The target is a bacterial heme-binding protein, or possibly one domain of it.

Target sequence: MKLIVPAHSISDEAAHTAVAAAVARGRELGCAMNAAVVDHGGNLVAFLRASGAFLPSIAIAQDKAYTAAAFGMSTDTLCRGVSEPAVLRDGIAARPGVVLFGGGFPIVVEGQVVGGIGCSGGSEDHDRACAQAGITAIGASPGD

Starting minibinder sequence: STDEKLAGMNVEEAAAYIRSQDRMFREHTGIPPEMVDDRVEVMLNMVRMAHGPDAAERVRRLL

Modelled complex:
């Protein structure tokens, strides 16, 4: 019986850099962003709320990050994957911490999901752009 | 994207891909086991939407 397995998670320094870059991108786009990064296990590592960002988006950004790490898919890809039948969509959406709309991405390093990032506070396109900017700032790749 | 990759695969390729993805996530713990199982069901549903229910069932049998 194997008692332990190796795993790789995003570092706290990288997570901090990613949320800072995501929020900064939001300012460039004219929106106040909430940005969250979770590790490979879905645990929150970093969070940044731009001044004036919507309060409900605090939890939504965290849920997007968690969803992306947990499923290994962007929240857009997950949404497409459960678009039908309605019973599957409703069942997946009812799980705690799951979000089925854009702005969440796996953080990928050398082909491995090492965490997830989520952004909320603007349009879905702005949320996506900010999350991707966070990943780009640390030299990682967004999962699809 | 995962859905686009699965849409371009035959049954054997899709089964191998899903097994590989499932193994990778099960080995990296911290995510509830039932959420890992839901992920497999999402991927099987992507096969169903791209290739139909018979293909998805064939893939499931190979997992």
């Amino acid at each position: 019986m194997k008692l332990i397995v190796p795993a790789h998670s995003i570092s706290d320094e990288a997570a901090h850099t990613a949320v800072a870059a995501a929020v900064a991108r939001g300012r460039e786009l004219g929106c106040a962003m909430n940005a969250a990064v979770v590790d490979h296990g879905g645990n929150l590592v970093a969070f940044l709320r731009a001044s004036g960002a919507f309060l409900p988006s605090i939890a939504i950004a965290q849920d997007k990050a968690y969803t992306a790490a947990a499923f290994g898919m962007s929240t857009d890809t997950l949404c497409r994957g459960v678009s039908e039948p309605a019973v599957l969509r409703d069942g997946i959406a009812a799980r705690p911490g799951v979000v089925l709309f854009g702005g969440g991405f796996p953080i990928v390093v050398e082909g491995q999901v090492v965490g997830g990032i989520g952004c909320s506070g603007g349009s879905e396109d702005h949320d996506r752009a900010c999350a991707q900017a966070g990943i780009t700032a640390i030299g990682a790749s967004p999962g699809d | 994207s995962t859905d686009e990759k699965l849409a371009g695969m035959n049954v054997e390729e899709a089964a191998a891909y899903i097994r590989s993805q499932d193994r990778m996530f099960r080995e990296h713990t911290g995510i509830p086991p039932e959420m890992v199982d839901d992920r497999v069901e999402v991927m099987l549903n992507m096969v169903r939407m791209a290739h139909g229910p018979d293909a998805a069932e064939r893939v499931r049998r190979l997992l």

All structures and binding outcomes here come from computation, and none has been measured.

## Round 1

Binder S1, at the chain's tip, lies against target D144 and shares a backbone hydrogen bond with it. Binder F25, in helix 2, rests on target G72 and V113. What do S1K and F25V do together?

Result: The variant is a poorer predicted binder and has no reliable placement on the target. Valine may be too small to replace the ring, but the substitutions cannot be judged separately. The starting design remains the incumbent, the best so far.

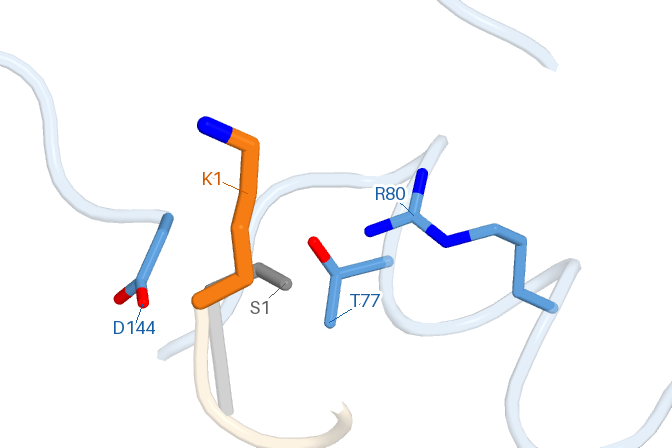
S1K near target T77, R80 and D144, with the old side chain gray, the new one orange and target residues blue. Here and below, any dashes link polar atoms that lie close in one sampled model; the discussion ignores those that don't recur across predictions.

## Round 2

Binder M24, in helix 2, has no consistent contact with the target. How does M24Y fare?

Result: Predicted affinity increases, and M24Y joins the incumbent. The tyrosine only grazes target Q112 and V113. Elsewhere, binder T2 meets target M73, binder F25 reaches target F71, and binder R48 forms a salt bridge with target E84, while binder D38 packs less against target R95. The ring may help by extending the edge of the interface.

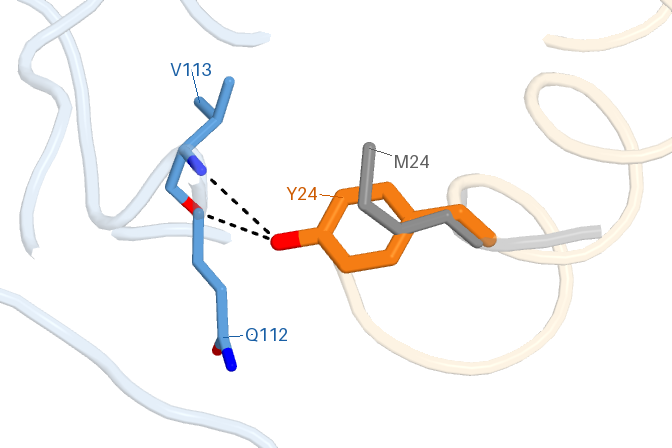
M24Y beside target Q112 and V113.

## Round 3

Binder T29, in a loop, brushes target H40, and binder M46, in helix 3, packs against target M73 and G81. What follows from T29L with M46N?

Result: The pair is predicted to weaken binding greatly and is dropped. No dependable complex emerges. A short, polar asparagine probably covers target M73 poorly, though the leucine may also contribute.

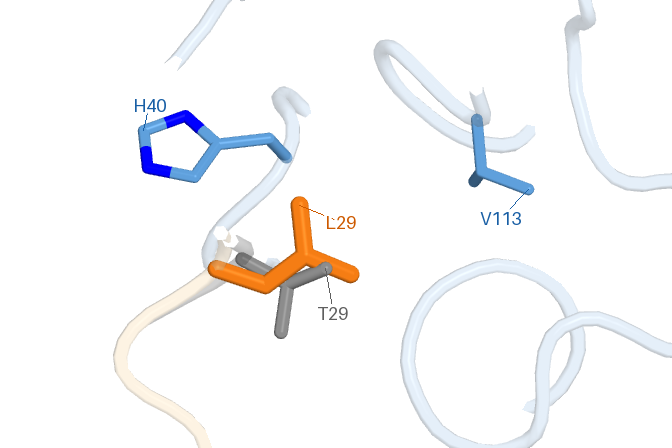
T29L superimposed on the incumbent's pose, near target H40 and V113.

## Round 4

Binder E27, in helix 2, makes only glancing contact with target V5. Does E27N matter?

Result: Predicted affinity is essentially unchanged, so the incumbent stays. Asparagine skims V5 too, and binder H28 now packs against that residue. The charge at this peripheral position seems to matter little.

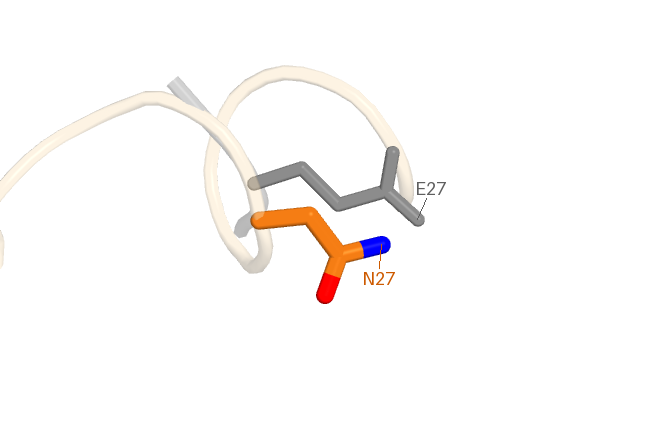
E27N, with no target residue close enough to be drawn.

## Round 5

Binder F25 now lies against target F71 and G72. What happens when F25Y adds a hydroxyl to its ring?

Result: The variant is about as good a predicted binder as the incumbent and does not replace it. Tyrosine lightly touches target A69, A70, G72 and V113. Keeping the aromatic ring appears sufficient, with no evident benefit from the hydroxyl.

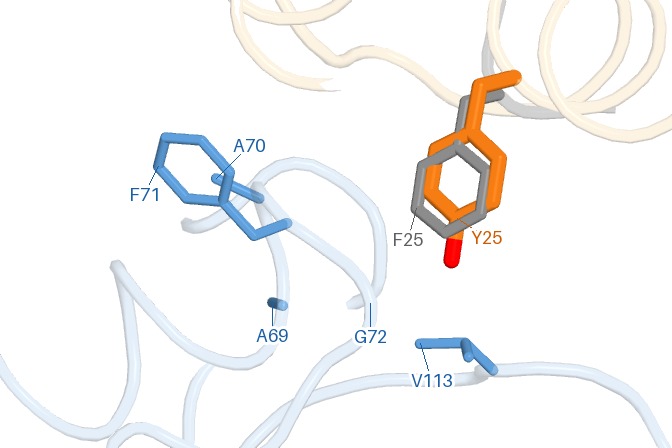
F25Y among target A69, A70, F71, G72 and V113.

## Round 6

Binder N45, in helix 3, hydrogen-bonds to the backbone of target G81 and E84 and packs against target L88. What is the effect of N45Y?

Result: Predicted affinity decreases sharply, and N45 is retained. The variant's position on the target is uncertain. A compact amide suits exposed backbone groups, and a bulky tyrosine probably cannot reproduce those bonds.

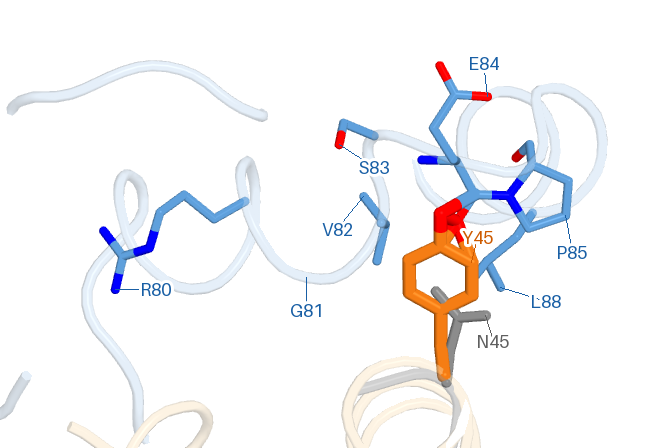
N45Y beside target G81, E84, L88 and neighboring residues.

## Round 7

F25M replaces the binder ring that lies on target F71 and G72 with a flexible, nonpolar chain. How does it compare?

Result: This is a poorer predicted binder, so F25 stays. Methionine packs against target A70 instead. Binder T29 settles onto target H40, but binder V42 loses target M73. Since tyrosine is tolerated, the site seems to prefer a flat ring, which can lie close over glycine.

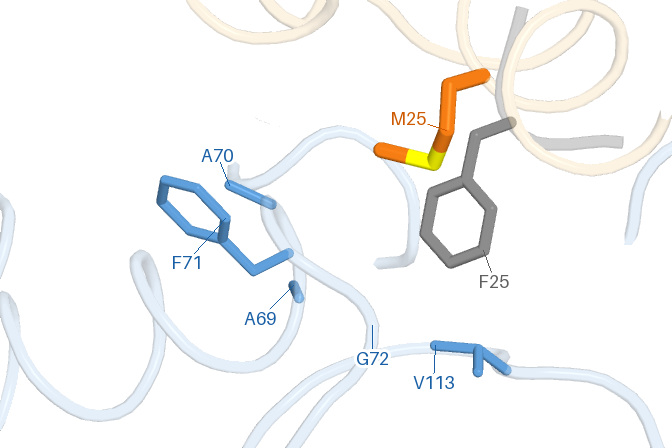
F25M among target A69, A70, F71, G72 and V113.

## Round 8

Binder D3, in helix 1, forms a salt bridge with target R80. What does D3Y do?

Result: It is predicted to diminish binding substantially and is set aside. Tyrosine packs against R80, and the backbone of binder T2 gains a hydrogen bond to target D144. These contacts apparently cannot compensate for the lost charge pair.

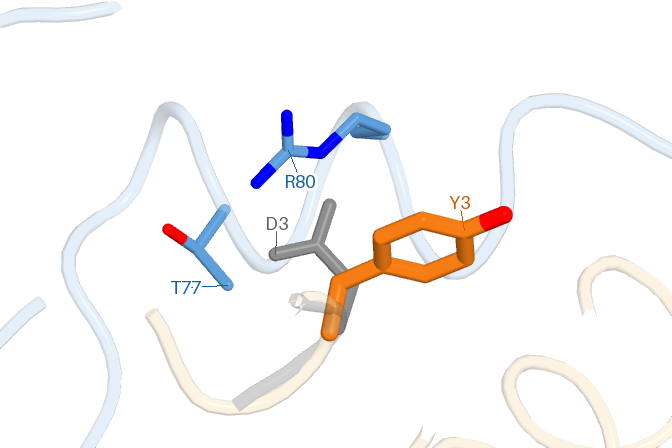
D3Y near target T77 and R80.

## Round 9

Binder D38, in helix 3, packs against target I92 and forms a salt bridge with target R95. What happens when D38E accompanies F25M, which replaces the ring on target F71 and G72?

Result: The combination is a much poorer predicted binder, with no trustworthy binding arrangement, and is discarded. F25M alone costs less, which suggests that glutamate adds harm. Its longer reach may place the charge awkwardly beside nonpolar target residues.

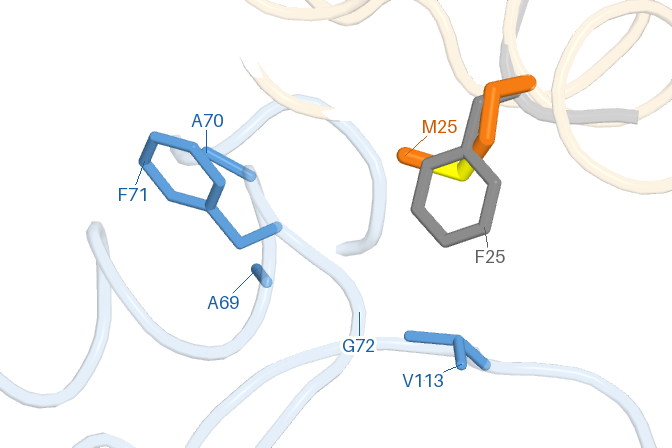
F25M near target A69, A70, F71, G72 and V113.

## Round 10

Binder M46 covers target M73 and G81. How does M46Y perform?

Result: Predicted affinity decreases steeply, and the incumbent keeps M46. No convincing complex is found. Methionine can bend to fit between helices, whereas a rigid ring may crowd them. Together with round 3, this suggests a need for a flexible, nonpolar side chain.

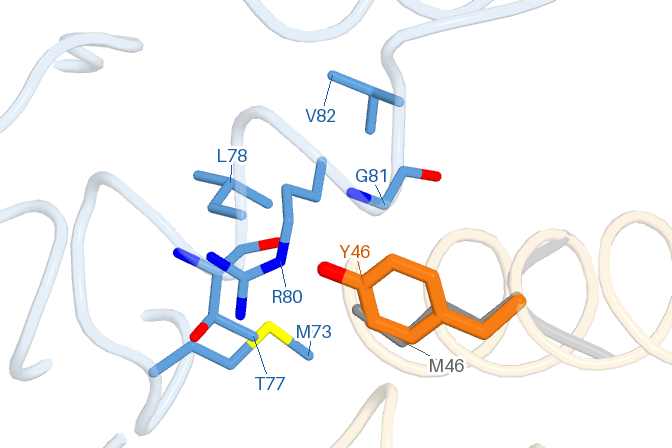
M46Y overlaid on the incumbent's pose, near target M73, T77, L78 and G81.

## Round 11

Binder R39, in helix 3, lies against target F71 and hydrogen-bonds to its backbone. Binder V59, in helix 4, makes no lasting target contact. What comes of R39M with V59A?

Result: Together they are predicted to strengthen binding, and both enter the incumbent. M39 still packs against F71, without the hydrogen bond, and A59 stays clear of the target. Binder Y24 and F25 gain packing on target Q112 and V113, respectively, and binder T2 gains a backbone hydrogen bond with target D144. Binder M35 loses target Y66. An uncharged chain may suit F71 better, but neither substitution can be credited alone.

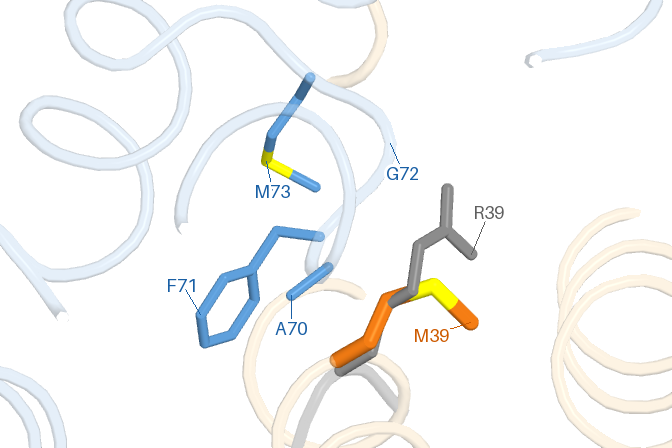
R39M beside target A70, F71, G72 and M73.

## Round 12

Binder D3 pairs with target R80, and binder F25 now rests on target G72 and V113. What is the outcome of D3Q with F25V?

Result: They are predicted to weaken binding severely, and neither is kept. The binder's placement is unreliable. Losing the charge and losing the ring are both plausible causes, given rounds 8 and 7.

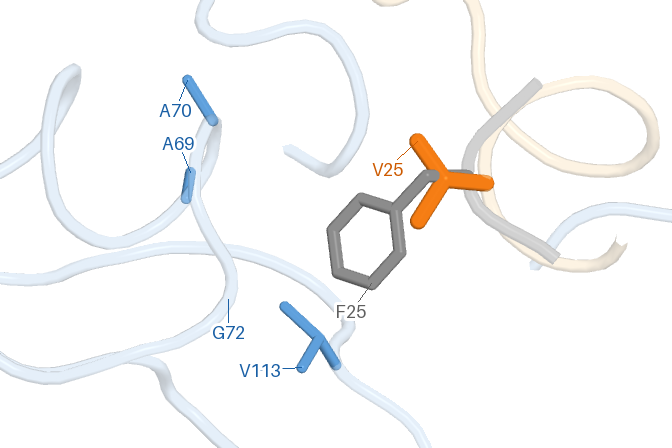
F25V superimposed on the incumbent's pose, near target A69, A70, G72 and V113.

## Round 13

D3H changes the binder's salt-bridge partner for target R80, while E34Y changes a helix 3 residue that just reaches target R95. How does this pair fare?

Result: Predicted affinity decreases greatly, leaving the incumbent in place. No well-defined complex results. Histidine lacks the negative charge that complements R80, a likely cost, though the share due to E34Y is unknown.

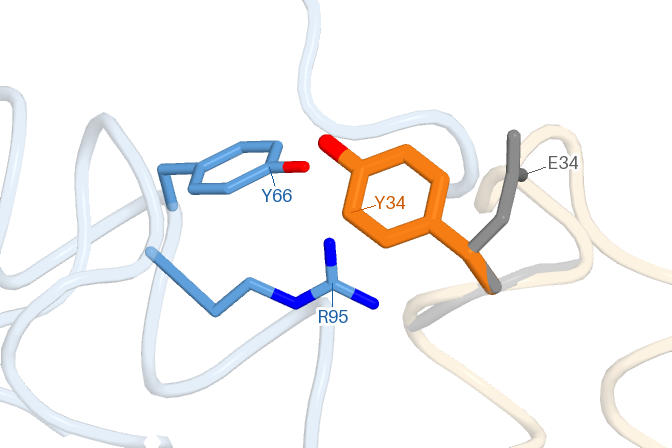
E34Y overlaid on the incumbent's pose, near target Y66 and R95.

## Round 14

Binder D38 now packs against target F71 and I92 and still forms its salt bridge with target R95. What does D38L do?

Result: It is predicted to boost binding greatly and is carried forward. Leucine packs against F71, I92 and R95, while binder V42 gives up contact with I92. The site is probably more hydrophobic than the salt bridge implies: leucine can cover these surfaces, including the arginine's hydrocarbon stem, without the cost of partly burying an aspartate or glutamate charge.

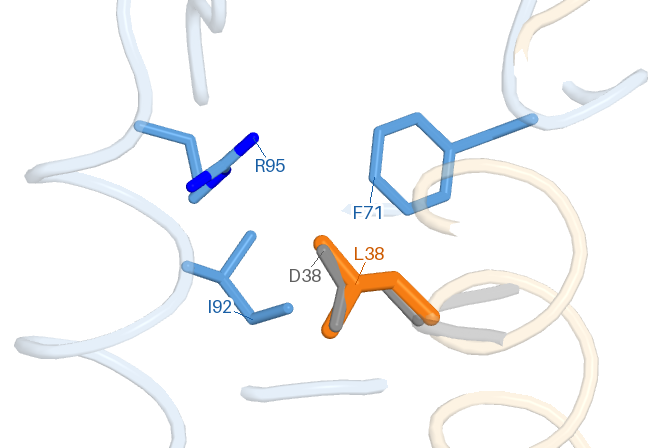
D38L among target F71, I92 and R95.

## Round 15

Binder V42, in helix 3, nestles among target F71, M73, L78, G81 and V82. What happens when V42I is combined with E27N, at the binder position that skims target V5?

Result: The variant is a far poorer predicted binder and is not adopted. N27 still skims V5. I42 loses M73 while keeping the other contacts, and the salt bridge between binder R48 and target E84 disappears. E27N was neutral on an earlier incumbent, so V42I is the likelier cause. Even an extra carbon may overfill this pocket.

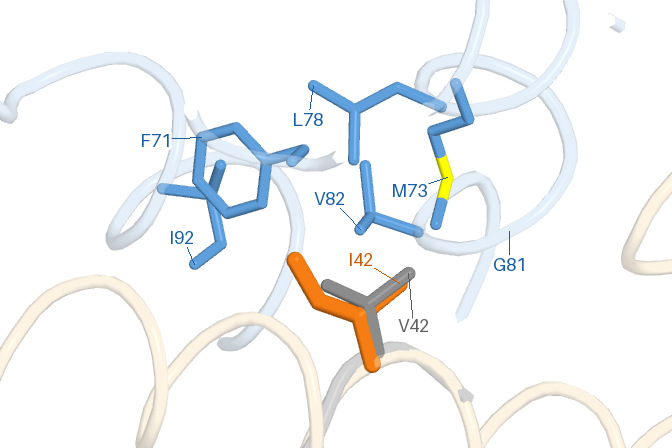
V42I among target F71, M73, L78, G81, V82 and I92.

## Round 16

Binder T29 now packs against target H40, while binder R58, in helix 4, has no persistent target contact. What do T29S and R58E do together?

Result: They are predicted to diminish binding, so the incumbent stands. S29 only brushes H40, and E58 remains off the interface. Losing threonine's methyl group may loosen the packing, but the charge reversal could also matter, perhaps within the binder's own fold.

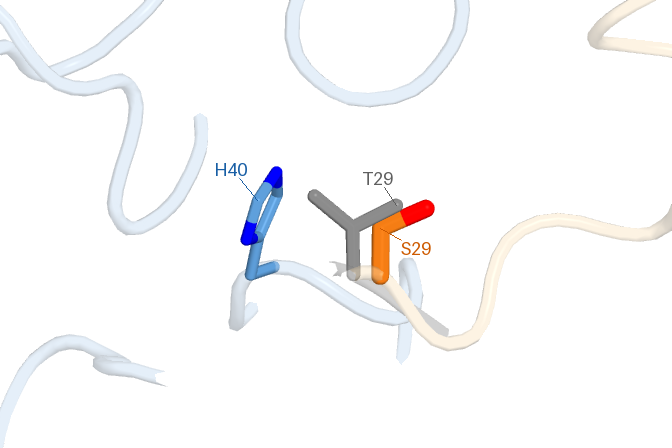
T29S beside target H40.

## Round 17

Binder V42 occupies the pocket lined by target F71, M73, L78, G81 and V82. How does V42Y compare?

Result: Predicted affinity decreases sharply, and valine stays. The variant has no reliable bound arrangement. As with isoleucine, the likely problem is too much bulk for a snug site.

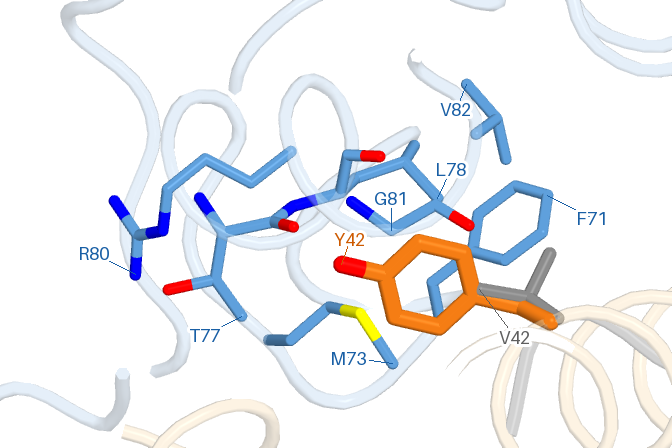
V42Y superimposed on the incumbent's pose, near target F71, M73, L78, G81 and V82.

## The final design

The best design overall is the incumbent from round 14, carrying M24Y, D38L, R39M and V59A. It is a far better predicted binder than the start, and its interface is modelled with confidence.

Final sequence: STDEKLAGMNVEEAAAYIRSQDRYFREHTGIPPEMVDLMVEVMLNMVRMAHGPDAAERARRLL

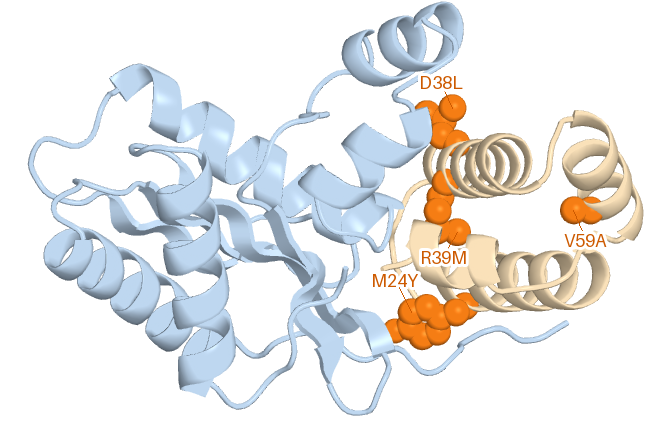
The final complex, with the target pale blue, the binder pale orange and side chains that differ from the start shown as orange spheres.

## What this target wants

The predictions favor a closely fitted, nonpolar face on binder helix 3. Position 38 prefers leucine to an acidic residue against target F71, I92 and R95. Position 42 suits a small valine in the pocket around target L78 and V82, and position 46 suits a flexible methionine over target M73 and G81. Methionine at 39 also fits against target F71, although its benefit is seen only alongside V59A.

In helix 2, the predictions favor an aromatic ring at 25, over target G72 and V113, and tyrosine at 24, beside target Q112 and V113. Position 27 appears more tolerant.

The polar contacts to preserve are binder D3's salt bridge with target R80 and binder N45's hydrogen bonds to the backbone of target G81 and E84. Binder T29 against target H40 and binder R48 with target E84 may help too, but neither is tested alone.

The predictions argue against enlarging position 42, placing tyrosine at 45 or 46, removing the ring at 25, or giving up the negative charge at 3.